Single-residue swaps in a minibinder against a four helix bundle protein

The target is a four helix bundle protein with the sequence: MNLGEKVWQVVNKWNYFSKDTVGKQLVRAADSISANLSEGFGRFHFKENKQFCYYSRGSLYETKTWLQKAHNRGLITNKDYSALQNNIETIAIKLNKYINTIGKK

The starting minibinder has the sequence: PSLLDRELEAFLKDLRKKAPGMTLEEAFDEGYELMARFVGVEEAEFILAAHTIASEIKSLFADRVTDDEFDRVRLRFARRLKRARREHQ

Modelled complex:
Amino acid sequence: MNLGEKVWQVVNKWNYFSKDTVGKQLVRAADSISANLSEGFGRFHFKENKQFCYYSRGSLYETKTWLQKAHNRGLITNKDYSALQNNIETIAIKLNKYINTIGKK
Amino acid sequence: PSLLDRELEAFLKDLRKKAPGMTLEEAFDEGYELMARFVGVEEAEFILAAHTIASEIKSLFADRVTDDEFDRVRLRFARRLKRARREHQ
Repeated sequence: MNLGEKVWQVVNKWNYFSKDTVGKQLVRAADSISANLSEGFGRFHFKENKQFCYYSRGSLYETKTWLQKAHNRGLITNKDYSALQNNIETIAIKLNKYINTIGKK
Repeated sequence: PSLLDRELEAFLKDLRKKAPGMTLEEAFDEGYELMARFVGVEEAEFILAAHTIASEIKSLFADRVTDDEFDRVRLRFARRLKRARREHQ
């Protein structure tokens, strides 16, 4: 299951206040990770993709921050928090590896 | 490393050997065949694998094709992958 979909399903269970505050930020940030990568790949000039990779990395770090806040506020179980953070870390490793690759060329 | 990671590494190694005898279209067609087997993986990982394939093909064909030629074929590749992933759902 996609990270953005996992985040959506977790947030969708929250009360309206948590959805409207933390939930909005977390869902937007998590979805933006892949959305920025897709935008970069879909641009006509492949040279533009690097900037969108940077945007994706920014969204990844924002997701980590909002996820930590949600966890600290008791909105996410320890199990779900750990699973989501592991998924984010896997993406981060691959994204940073790719950025390093295109940065050297 | 995931099965996609291992298969991608093997694909790129083989591509580097074969690229001098391939057209740009053939290289992307082989990339598509690999990616089509992995339409069910996490979306960011899928798109990053596609980026990696395109970046390697660009490097291998840099002195044989223009940027415009590369980008036209790459965009076709991107559209095929988007369709394949949508149809998987």

All structures and effects on binding described here are computed predictions, and none has been measured in an experiment.

The starting design serves as the reference until a variant outscores it. The first swap, L48R, replaces a leucine in binder helix 3 that lies against target L37, K94, L95 and Y98. The variant scores far below the reference, and no reliable binding pose emerges for it. The likely reason is that a charged side chain is costly to bury among these largely nonpolar surfaces.

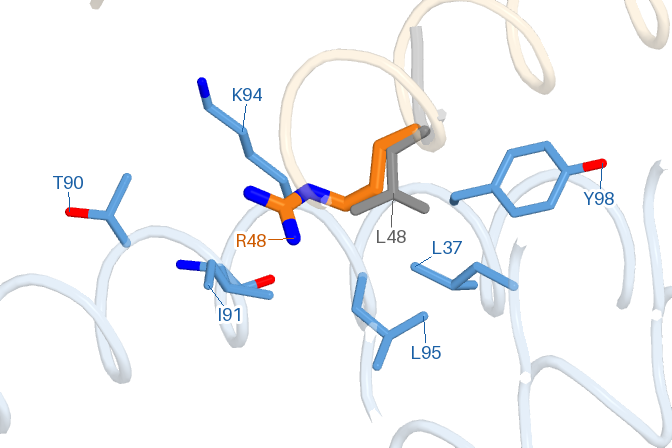
L48R is overlaid on the reference pose near target L37, K94, L95 and Y98, with the old side chain gray, the new one orange and target residues blue. Here and below, any dashes link polar atoms that lie close in one sampled model; a bond that most other predictions lack is treated as absent in the text.

L48Y exchanges the same leucine, nestled among target L37, K94, L95 and Y98, for an aromatic residue. Predicted affinity falls steeply. The tyrosine keeps K94 and Y98 but misses L37 and L95, while binder E43 and A44 part from target N2 and I91, respectively. Together, the two swaps suggest that this site needs both the shape and the nonpolar character of leucine.

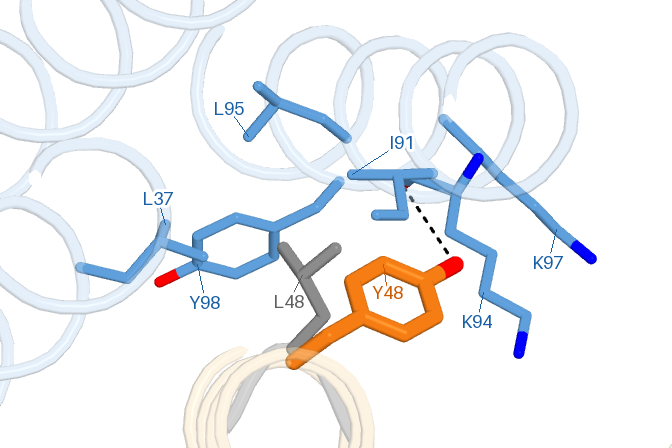
L48Y is shown with target L37, I91, K94, L95 and Y98.

In binder helix 4, A78W enlarges an alanine that touches target F41. This variant scores above the reference and replaces it, so W78 is carried forward. The tryptophan retains F41 and also reaches target S38, although binder S55 and K58 lose touch with target F46. Its broad ring probably covers surface that a methyl group leaves exposed.

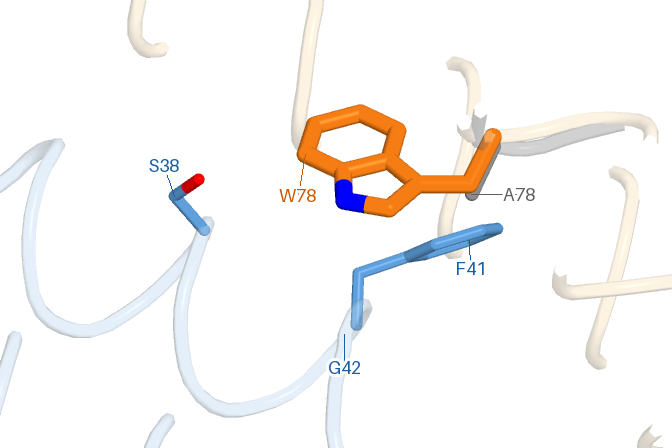
A78W is shown beside target S38, F41 and G42.

E56G removes a binder helix 3 side chain that only grazes target K105. Predicted affinity is essentially unchanged, and the reference stands. The glycine has no lasting contact with the target, while binder I47 picks up target S34. The glutamate appears to contribute little in this background.

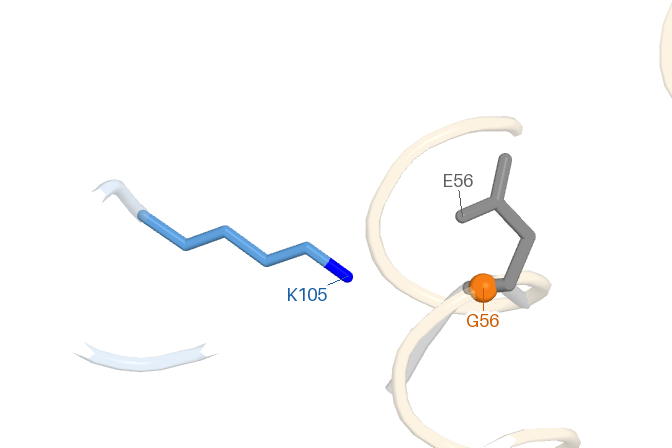
E56G is shown near target K105.

Binder H51, in helix 3, rests against target F41 and Y98 and forms hydrogen bonds with target N49 and the L37 backbone. The swap H51F scores about level with the reference and is not kept. Phenylalanine gives up the hydrogen bonds but fits against target L37, G40, F41, F46, N49, C53 and Y98. Wider packing may roughly repay the lost polar interactions.

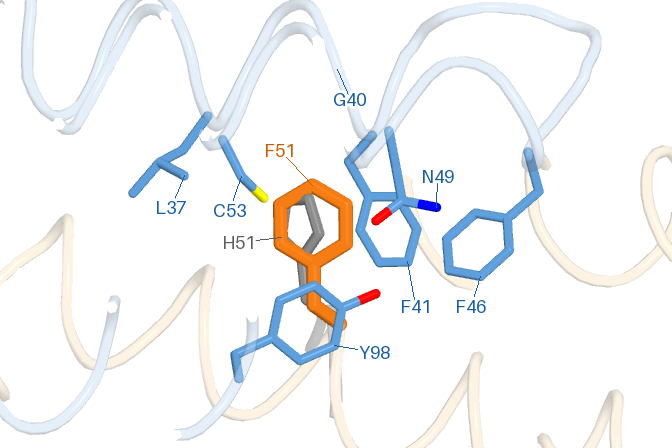
H51F is shown among target L37, G40, F41, F46, N49, C53 and Y98.

E45D shortens a binder helix 3 glutamate that lies along target K94 and forms a salt bridge with it. The swap is predicted to diminish binding. Aspartate preserves both interactions; elsewhere, binder E42 and I47 gain contacts and binder D71 loses target H45. These contacts do not readily explain the decline.

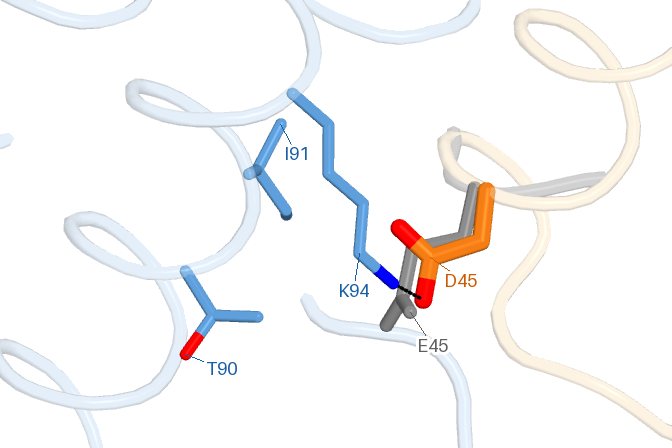
E45D is shown with target T90, I91 and K94.

At the binder's C-terminus, Q89E places a negative charge on a loop residue that just brushes target N2. The score hardly moves, and Q89 stays. The glutamate finds no stable partner on the target, consistent with a peripheral position.

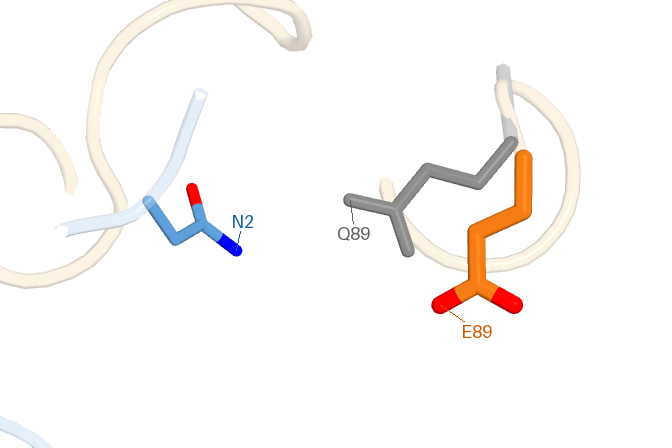
Q89E is shown near target N2.

D71L alters a binder helix 4 aspartate that contacts target F44 and H45 and forms a hydrogen bond with the F46 backbone. The variant is a poorer predicted binder. Leucine retains only F44. In addition, binder A54 loses target F41 and F46, and binder S55 loses target Y98. The hydrogen bond, which a leucine side chain cannot supply, may help seat both binder helices against this part of the target.

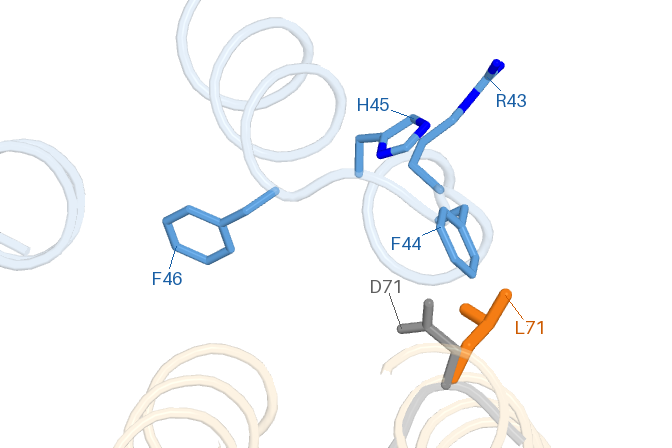
D71L is shown beside target R43, F44, H45 and F46.

Near the start of binder helix 3, A44P replaces an alanine that sits against target I91. The variant is far inferior by the score. Proline touches target I33 and S34 as well as I91, but binder E43 and R85 both lose their hydrogen bonds to target N2. Its bulkier, more rigid ring plausibly disturbs the fit of the neighboring residues.

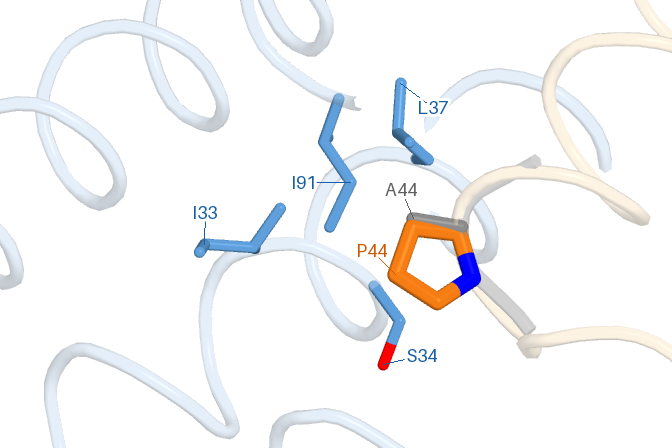
A44P is shown among target I33, S34, L37 and I91.

S55I puts a branched hydrocarbon in place of a binder helix 3 serine that touches target Y98. Predicted affinity holds about steady, so the swap is set aside. Isoleucine keeps Y98 and adds target F46 and I102. There seems to be room for it, although the extra packing brings no clear benefit.

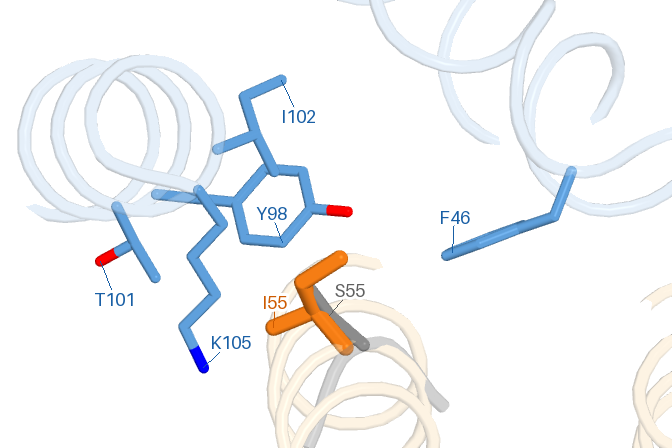
S55I is shown with target F46, Y98, T101, I102 and K105.

H51W returns to the binder histidine that contacts target F41 and Y98 and bonds to N49 and the L37 backbone. The variant scores below the reference. Tryptophan meets target L37, G40, F41, N49, C53 and Y98 but makes neither hydrogen bond. Since phenylalanine tolerates the same loss, the added cost may come from crowding by the larger ring system.

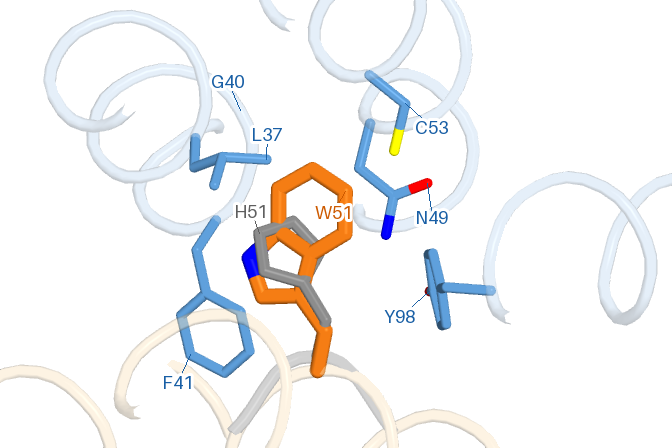
H51W is shown among target L37, G40, F41, N49, C53 and Y98.

A44L extends the binder alanine facing target I91 into a larger aliphatic side chain. Predicted affinity falls sharply. Leucine adds target I33 and S34, but the backbone hydrogen bond between binder E43 and target N2 gives way to a different bond between them. Binder E45 and I47 also lose their packing against target K94 and S38, respectively. The extra bulk probably wedges the helix away from its original seat.

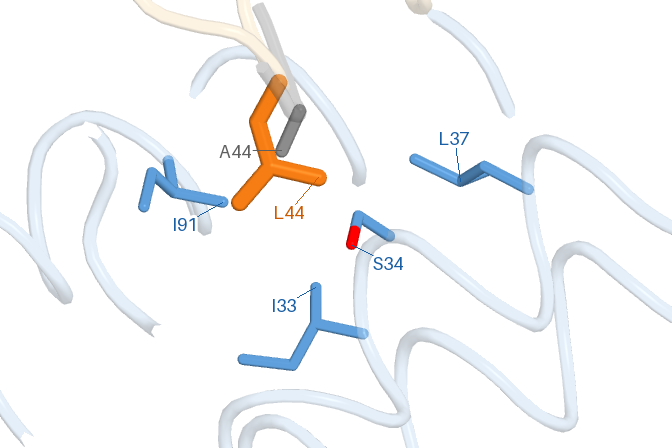
A44L is shown with target I33, S34, L37 and I91.

In the loop before binder helix 3, E42 touches target N2 and forms a hydrogen bond with the L3 backbone. The swap E42I is predicted to diminish binding greatly. Isoleucine contacts target N2 and N87, but the bond to L3 disappears, as do those from binder E43 and R85 to N2. The glutamate appears to anchor a polar network at the target's N-terminus.

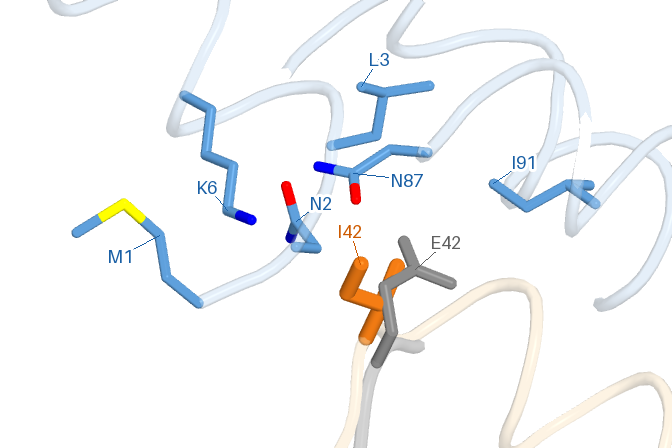
E42I is shown near target M1, N2, L3 and N87.

A44K introduces a long, charged side chain where the binder's alanine meets target I91. The result is a much poorer predicted binder. Lysine reaches target L3, I33, S34 and I91, while binder E43 separates from target N2 and binder E45 no longer lies along target K94. Proline, leucine and lysine differ chemically, yet all cost E43 its backbone hydrogen bond, which points to size as the shared problem.

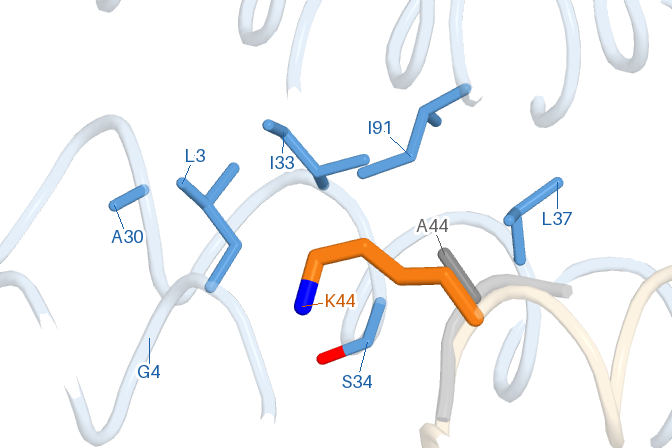
A44K is shown among target L3, I33, S34, L37 and I91.

H51Q substitutes a flexible amide for the binder ring that touches target F41 and Y98 and bonds to N49 and the L37 backbone. Predicted affinity rises, and A78W/H51Q becomes the reference. Glutamine keeps F41, Y98 and the hydrogen bond to N49, but not the bond to L37. Binder S55 and K58 regain target F46, with S55 leaving Y98. A slimmer side chain that still pairs with N49, as neither phenylalanine nor tryptophan does, may let the helix settle more favorably.

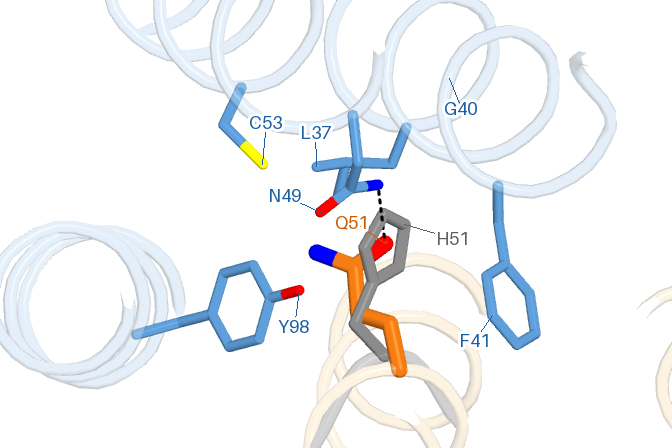
H51Q is shown with target L37, F41, N49 and Y98.

E42V places a short, branched residue at the binder loop position that contacts target N2 and bonds to the L3 backbone. The variant is inferior to the new reference by the score. Valine only skims target M1, L3 and I91, and binder E43 and R85 again lose their hydrogen bonds to N2. As with isoleucine, the missing carboxylate probably unsettles the surrounding network.

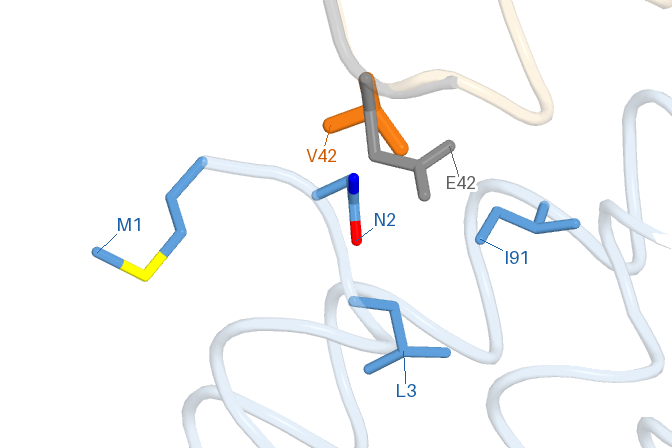
E42V is shown near target M1, N2, L3 and I91.

T52F adds an aromatic ring in binder helix 3, where threonine makes only glancing contact with target Y98. The variant scores on a par with the reference and is not adopted. Phenylalanine lies against target K97 and Y98, perhaps too near the rim of the interface to add much.

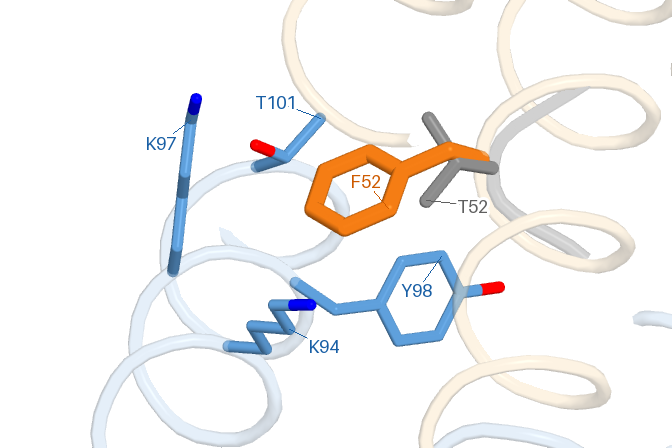
T52F is shown beside target K94, K97, Y98 and T101.

The best design overall is A78W/H51Q, which scores far above the starting design and has a confidently predicted interface. Its sequence is: PSLLDRELEAFLKDLRKKAPGMTLEEAFDEGYELMARFVGVEEAEFILAAQTIASEIKSLFADRVTDDEFDRVRLRFWRRLKRARREHQ

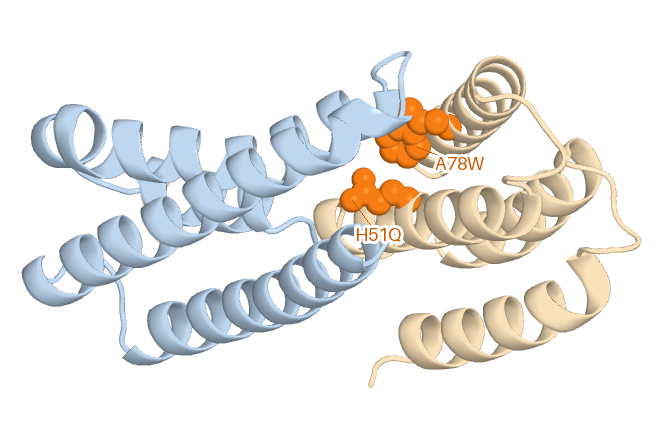
The whole final complex is shown with the target pale blue, the binder pale orange and the side chains from A78W/H51Q as orange spheres.

The predictions favor a binder whose helices 3 and 4 cover the nonpolar surface around target L37, F41, F46 and Y98, with side chains matched to the space available. On the binder, this means leucine at 48, a small alanine at 44 and a broad tryptophan at 78, over target S38 and F41. Position 51 does best with glutamine, a slim polar residue that bonds to target N49. Acidic residues are favored at both ends of the interface: binder E42 and D71 bond to the backbones of target L3 and F46, respectively, and binder E45 pairs with target K94.

The predictions argue against enlarging binder position 44, placing arginine or tyrosine at 48 or tryptophan at 51, shortening E45, or making 42 or 71 hydrophobic. The swaps tried at 52, 55, 56 and 89 make little difference. Added contacts alone do not ensure higher predicted affinity, and every variant modelled as losing the backbone hydrogen bond between binder E43 and target N2 scores below its reference.